The penicillinase repressor from Bacillota presents a site of mixed chemistry. Aliphatic side chains on its strands and helices lie among acids, bases and exposed backbone groups. A binder must cover the nonpolar surface while offering new partners to the polar groups from which it strips water.

The target sequence is: MKKLPRISQKEQDVLLVFWRDGGNLTASAIADKGDGLGINTVQAAVRNLLKKEYIEISDIVYSGTVLTRSYKPVISAEQYAAYQLQILKINAKNFSVSNFVEHFKENNELDCLKELK

The binder is a nanobody (VHH), which starts as: EVQLVESGGGVVQPGRSLRLSCAASGFPFGNKYMHWVRQAPGKGLEWIGNIHSYGSPLYNPSLKSLVTISRDDSTNTLYLQMNSLRAEDTAIYYCARDDYTFEGINDYFKPSWGKGTLVTVSS

Residues are numbered sequentially along each chain, without an antibody numbering scheme. Every structure and every verdict on binding here comes from computation, and none from experiment.

In the starting complex, the binder's first two variable loops, CDR1 and CDR2, join framework residues Leu45 and Trp47 in meeting mainly the target's strands. The third loop, CDR3, spans both strands and helices. Each candidate is made from the best design so far and compared with it.

## Candidate 1: F102V

With F102V in CDR3, the nanobody is more likely to bind, by the model. Phe102 lies against the target's Arg47 and Lys51, and its backbone hydrogen-bonds to Arg47, whereas Val102 has no lasting contact with the target. The contacts do not explain the gain, though a smaller side chain may let the loop settle more comfortably. The edit is carried forward.

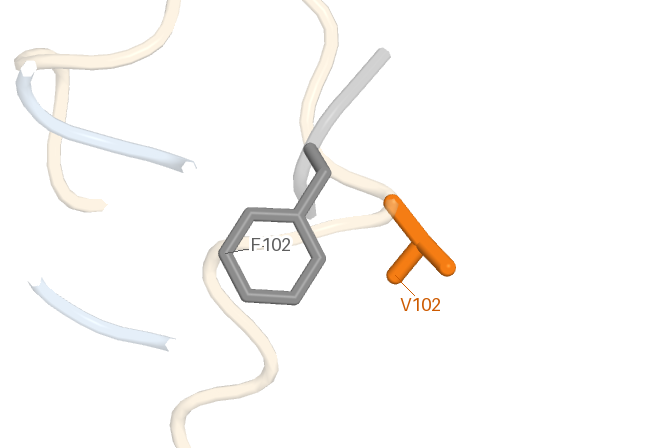
F102V is shown with the old binder laid onto the new pose, the old side chain gray and the new one orange; target residues, blue in close-ups, are too distant to be drawn. In every panel, a dashed line is a polar contact in that particular model; only those that persist from model to model count as bonds in the text.

## Candidate 2: Y33V

The CDR1 edit Y33V makes binding less likely in the model and is set aside. Tyr33 rests on the target's Leu50 and Ile57 and hydrogen-bonds to the backbone of Ile57. Valine keeps none of these contacts, presumably because it is too short to reach and has no hydroxyl.

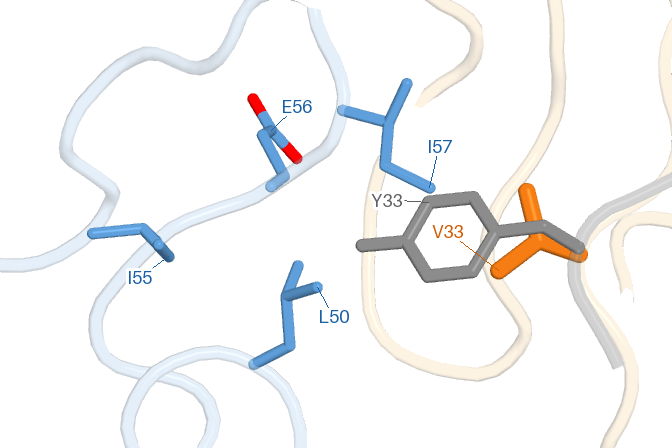
Y33V is shown with target residues Leu50, Ile55, Glu56 and Ile57.

## Candidate 3: F109T

The model rates F109T, in CDR3, far less likely to bind. Phe109 nestles among the target's Ile60, Leu67, Thr68 and Arg69, and pairs backbone to backbone with Leu67. With threonine, the binder cannot be placed reliably, so there are no new contacts to read. A small polar side chain probably cannot cover the surface that the ring does, and Phe109 stays.

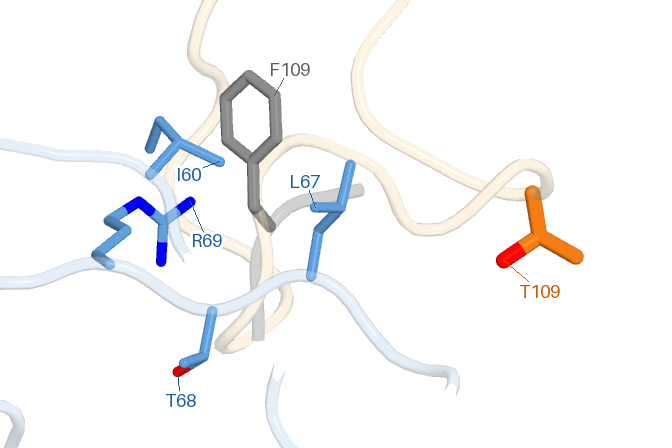
F109T is laid onto the earlier design's pose, beside the target's Ile60, Leu67, Thr68 and Arg69.

## Candidate 4: D107F

After D107F, also in CDR3, predicted binding is much less likely. Asp107 touches the target's Ala27, hydrogen-bonds to Thr68 through both side chain and backbone, and pairs its backbone with that of Arg69. The variant yields no trustworthy arrangement of the complex. A bulky ring with no hydrogen-bonding group may be a poor fit where the two backbones approach so closely, and the edit is dropped.

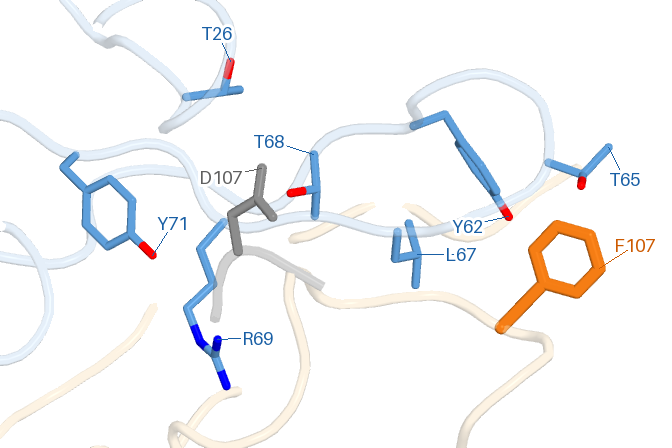
D107F is laid onto the earlier design's pose, among target residues including Thr26, Thr68, Arg69 and Tyr71.

## Candidate 5: N50I

N50I in CDR2 leaves the design far less likely to bind, by the model, and is not kept. The side chain of Asn50 hydrogen-bonds to the backbone of the target's Ile57. Isoleucine still touches that residue but cannot make the bond, and the binder's Tyr54 also loses contact with the target's Glu53. Covering a backbone polar group without giving it a partner is a plausible source of the penalty.

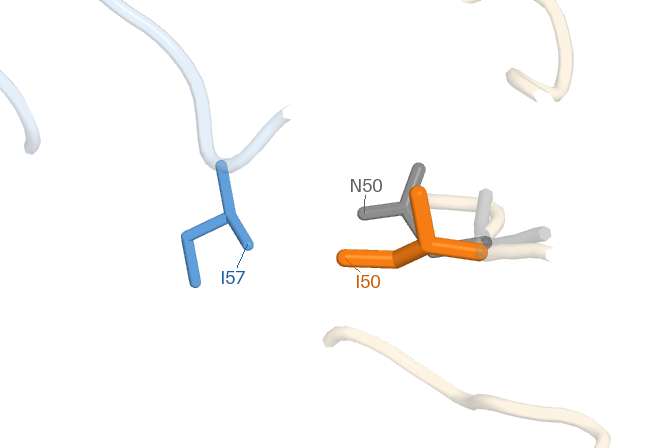
N50I is shown next to the target's Ile57.

## Candidate 6: Y33H

For Y33H, the computed likelihood of binding falls sharply. Tyrosine supplies packing against the target's Leu50 and Ile57 and a bond to the Ile57 backbone, while the histidine variant has no dependable placement. Histidine is aromatic and can form hydrogen bonds, but its smaller, more polar ring may not span the same distance. Tyr33 remains.

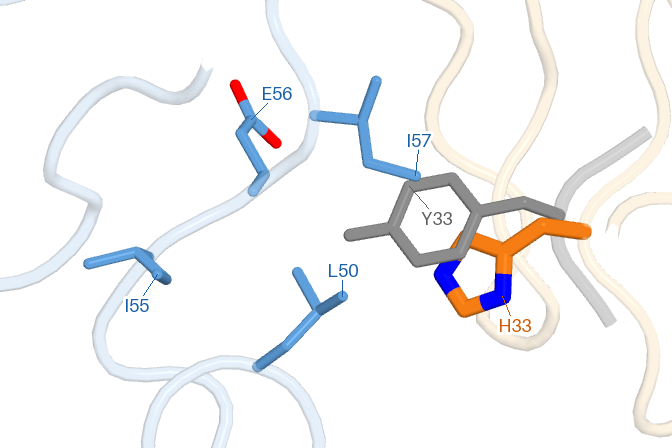
Y33H appears with the target's Leu50, Ile55, Glu56 and Ile57.

## Candidate 7: Y108L

Y108L in CDR3 gives a design that the model finds less likely to bind, so it is discarded. Like tyrosine, leucine touches the target's Val66 and hydrogen-bonds through its backbone to Arg69. The difference appears next door, where the binder's Asp107 loses both hydrogen bonds to the target's Thr68. The edit may act through the shape of the loop, since its own contacts do not account for the decline.

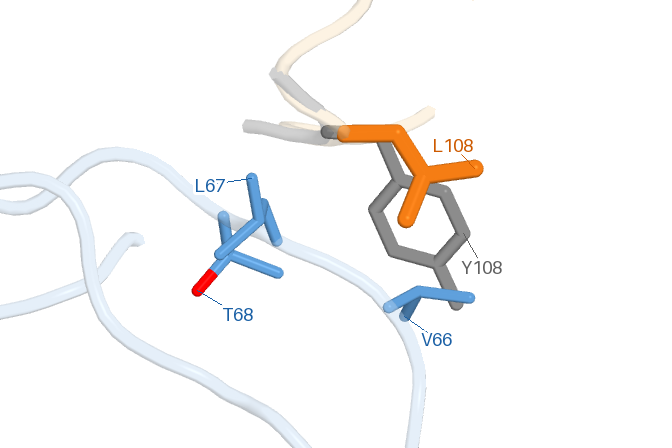
Y108L is shown with target residues Val66, Leu67 and Thr68.

## Candidate 8: Y100E

Binding is less likely, by the model, with Y100E in CDR3. Tyr100 lies along a target helix, against Arg47 and Leu50, and hydrogen-bonds to the backbone of Lys51. Glutamate only grazes the target's Leu50 and Arg69, and the bonds from the binder's Asp107 to Thr68 disappear. Although basic residues are nearby, the new acid forms no salt bridge that might repay the lost packing. Tyr100 is retained.

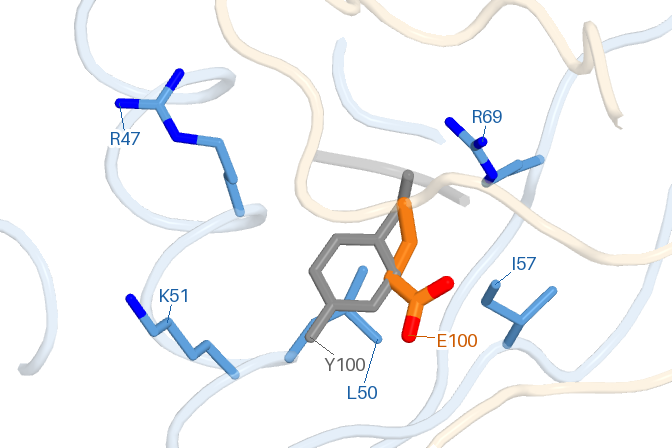
Y100E is shown amid the target's Arg47, Leu50, Lys51, Ile57 and Arg69.

## Candidate 9: Y54R

The CDR2 edit Y54R leaves the nanobody about as likely to bind in the model, and the best design so far stands. Tyr54 leans on the target's Glu53, while arginine finds no stable partner despite its complementary charge. The tyrosine's contact therefore seems to contribute little.

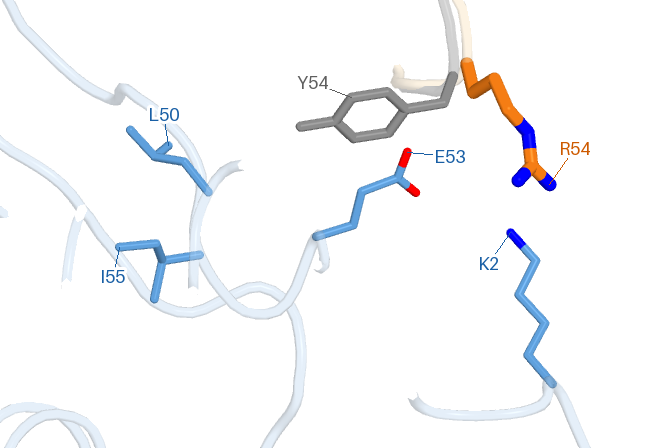
Y54R appears with target residues Lys2, Leu50, Glu53 and Ile55.

## Candidate 10: D107L

D107L is far less likely to bind, by the model, and goes no further. Aspartate sits against the target's Ala27 and makes hydrogen bonds with Thr68 and Arg69, but with leucine the complex is too uncertain to describe. Leucine is much closer to aspartate in size and branching than phenylalanine is. Their shared result points to the loss of the carboxylate more than to bulk alone.

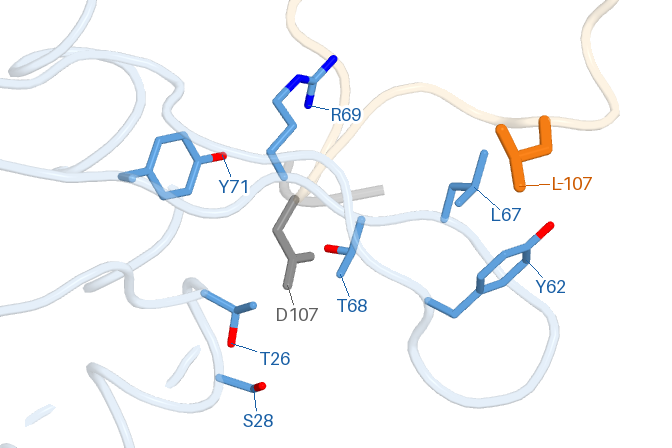
D107L is laid onto the earlier design's pose, near target residues including Ser28, Thr68, Arg69 and Tyr71.

## Candidate 11: F109Y

With F109Y, the model judges binding much less likely. Phenylalanine fits against the target's Ile60, Leu67, Thr68 and Arg69, yet one added hydroxyl leaves the binder without a reliable position. The ring tip may have neither room nor a partner for a polar group. The edit is dropped, conservative though it looks in the sequence.

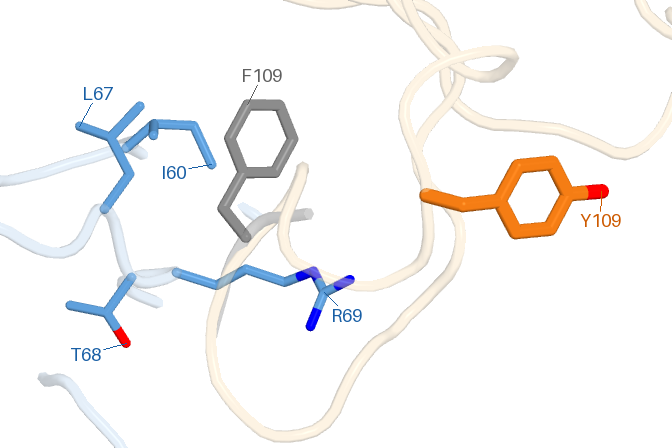
F109Y is laid onto the earlier design's pose, with the target's Ile60, Leu67, Thr68 and Arg69.

## Candidate 12: Y33N

Y33N greatly lowers the predicted chance of binding and is rejected. In place of tyrosine's contacts with the target's Leu50 and Ile57, there is no well-defined complex to inspect. Asparagine can donate a hydrogen bond, but over a much shorter reach. Together with valine and histidine, it suggests that this position needs both a broad ring and a polar group at the far end.

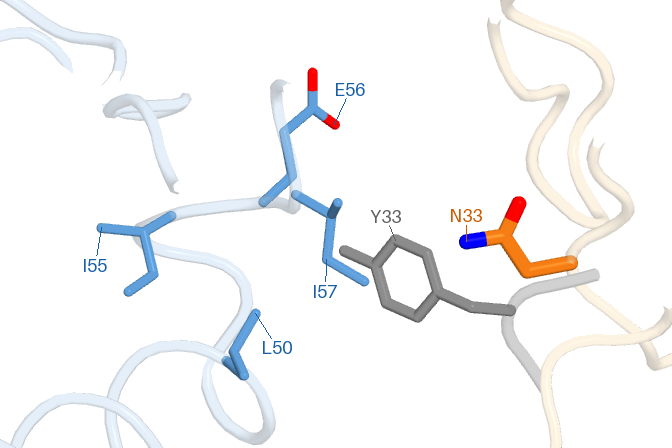
Y33N is shown beside the target's Leu50, Ile55, Glu56 and Ile57.

## Candidate 13: F109L

A design carrying F109L is far less likely to bind in the model. Leucine preserves the nonpolar character that phenylalanine brings to the target's Ile60 and Leu67, but its bound arrangement is unresolved. Hydrophobicity alone appears insufficient, and the three replacements together imply a need for a flat, unsubstituted ring. Phe109 stays.

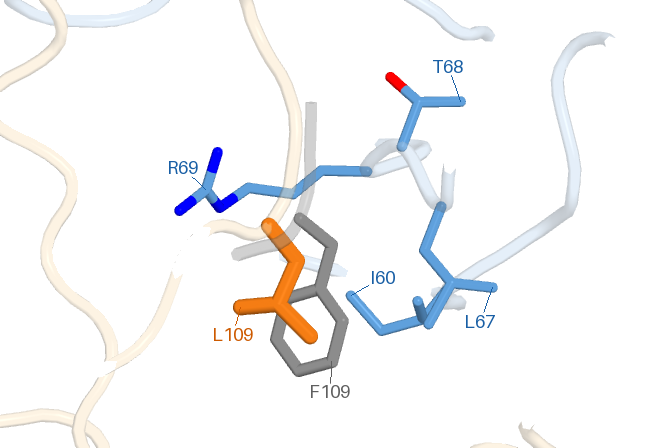
F109L is shown with target residues Ile60, Leu67, Thr68 and Arg69.

## Candidate 14: Y54D

Y54D makes binding much less likely, by the model, and is not adopted. Aspartate gives up tyrosine's contact with the target's Glu53 and gains no other, while the binder's Asn50 loses its bond to the target's Ile57 backbone. Arginine also gives up the Glu53 contact at no evident cost, so repulsion between the two acids, perhaps displacing CDR2, is the likelier cause.

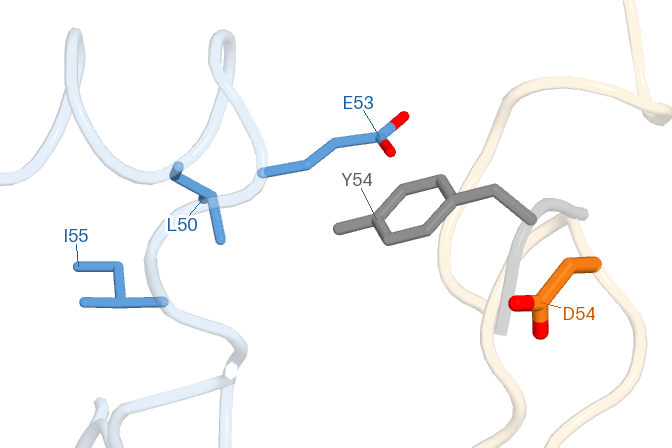
Y54D appears beside the target's Leu50, Glu53 and Ile55.

## Candidate 15: Y108R

The predicted likelihood of binding is essentially unchanged by Y108R, which is not carried forward. Arginine retains the contact with the target's Val66 and the backbone bond to Arg69. The binder's Asp107 loses its hydrogen bonds to the target's Thr68, as it does with Y108L, but now presses against Thr68 and Tyr71. That compensation may be why arginine is tolerated better than leucine.

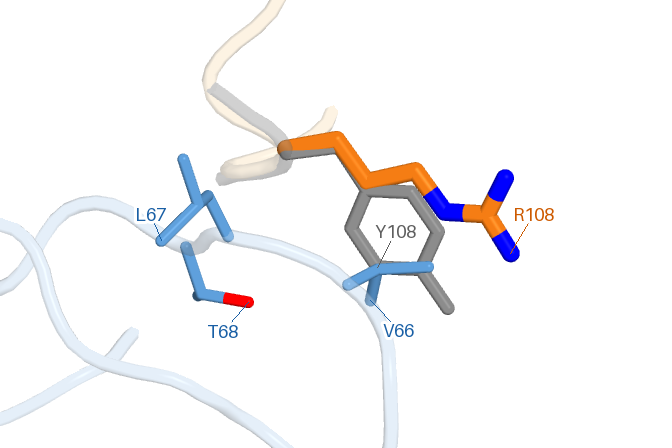
Y108R is shown with the target's Val66, Leu67 and Thr68.

## Candidate 16: L58N

L58N in CDR2 makes the nanobody more likely to bind, by the model. Leucine merely rests against the target's Glu56, Ser58 and Lys72, all polar residues. Asparagine keeps the Ser58 contact and hydrogen-bonds to Glu56, Lys72 and the backbone of Ile57. An amide both donates and accepts hydrogen bonds, which probably suits this pairing of an acid and a base. Elsewhere, the binder's Asp107 trades its bonds to the target's Thr68 for simple packing. The edit joins F102V in the best design so far.

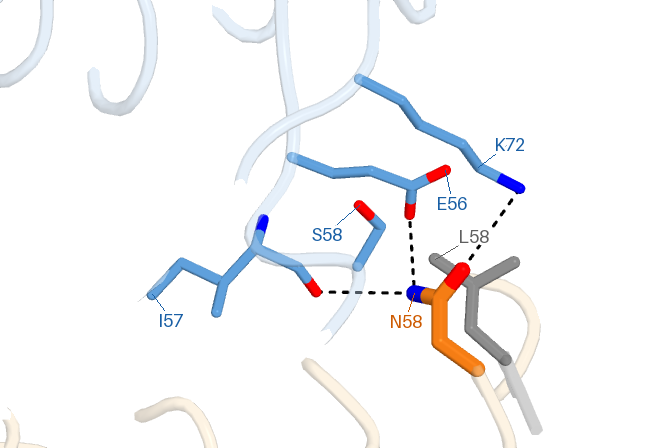
L58N is shown with target residues Glu56, Ile57, Ser58 and Lys72.

## Candidate 17: Y108R with Asn58 present

On the updated design, Y108R leaves modelled binding about as likely as before. Both tyrosine and arginine touch the target's Val66 and bond through the backbone to Arg69, and no other contact changes. The added charge seems to bring nothing, and Tyr108 is kept.

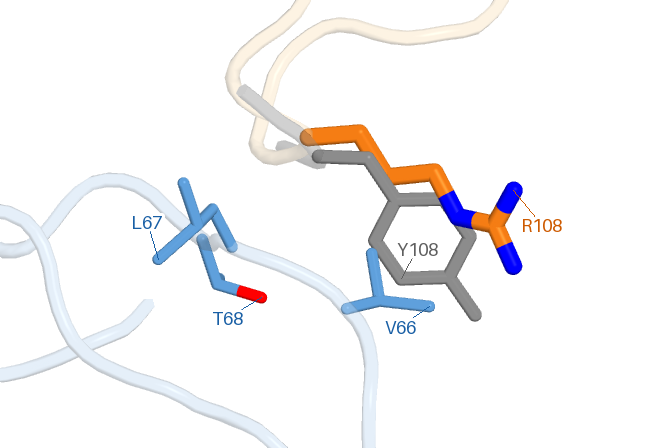
Y108R appears beside target residues Val66, Leu67 and Thr68.

## Candidate 18: N50S

The model finds N50S far less likely to bind, so Asn50 remains. Where asparagine hydrogen-bonds to the backbone of the target's Ile57, serine scarcely reaches that residue. A contact gained between the binder's Tyr100 and the target's Arg47 does not make up the difference. Isoleucine has size without polarity and serine has polarity without reach, which suggests that both are needed.

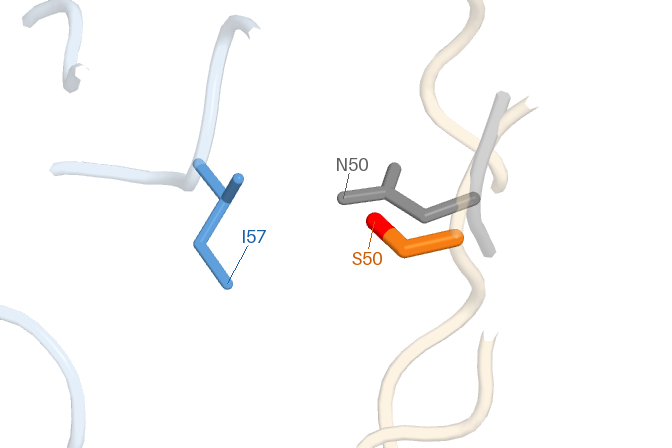
N50S is shown with the target's Ile57.

## The resulting design

The best design overall carries F102V+L58N: EVQLVESGGGVVQPGRSLRLSCAASGFPFGNKYMHWVRQAPGKGLEWIGNIHSYGSPNYNPSLKSLVTISRDDSTNTLYLQMNSLRAEDTAIYYCARDDYTVEGINDYFKPSWGKGTLVTVSS

By the model, it is far more likely to bind than the starting design, although its interface is predicted with only moderate confidence.

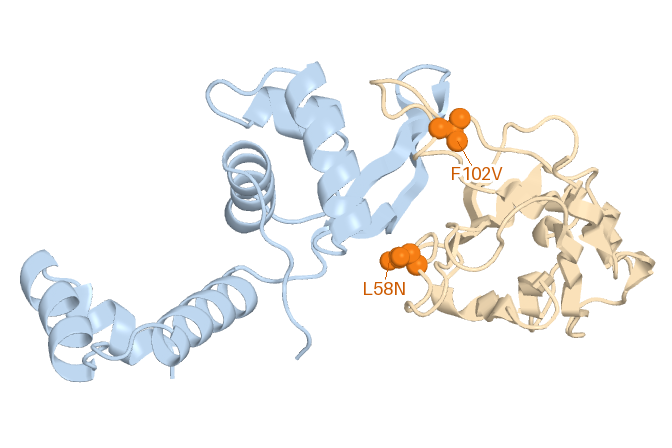
The whole final complex has the target in pale blue and the binder in pale orange, with side chains that differ from the start as orange spheres.

## What the target asks of a binder

The predictions favor a binder that satisfies the exposed backbone of the target's strands and fits closely over the neighboring side chains. Around the target's Ile57, this means tyrosine at binder position 33 and asparagines at 50 and 58, all hydrogen-bonding to that residue's backbone. Along the target's Leu67 to Arg69, it means phenylalanine at binder position 109 and aspartate at 107, both paired backbone to backbone with the strand. In the final complex, the side chain of Asp107 bonds to the backbone of the target's Ala27, so the carboxylate seems to matter more than any particular bond to Thr68.

In supporting roles, the binder's Tyr100 is preferred to glutamate and Val102 to phenylalanine, while positions 54 and 108 accept tyrosine or arginine. The binder's His35, Leu45 and Trp47 add packing, and its Asp98 and Glu103 form salt bridges with the target's Arg69, but no candidate tests their importance.

The predictions argue against smaller side chains at binder position 33, a shorter or nonpolar one at 50, hydrophobic ones at 107, leucine at 108, and acids at 54 or 100. At 109, they disfavor even close substitutes for phenylalanine.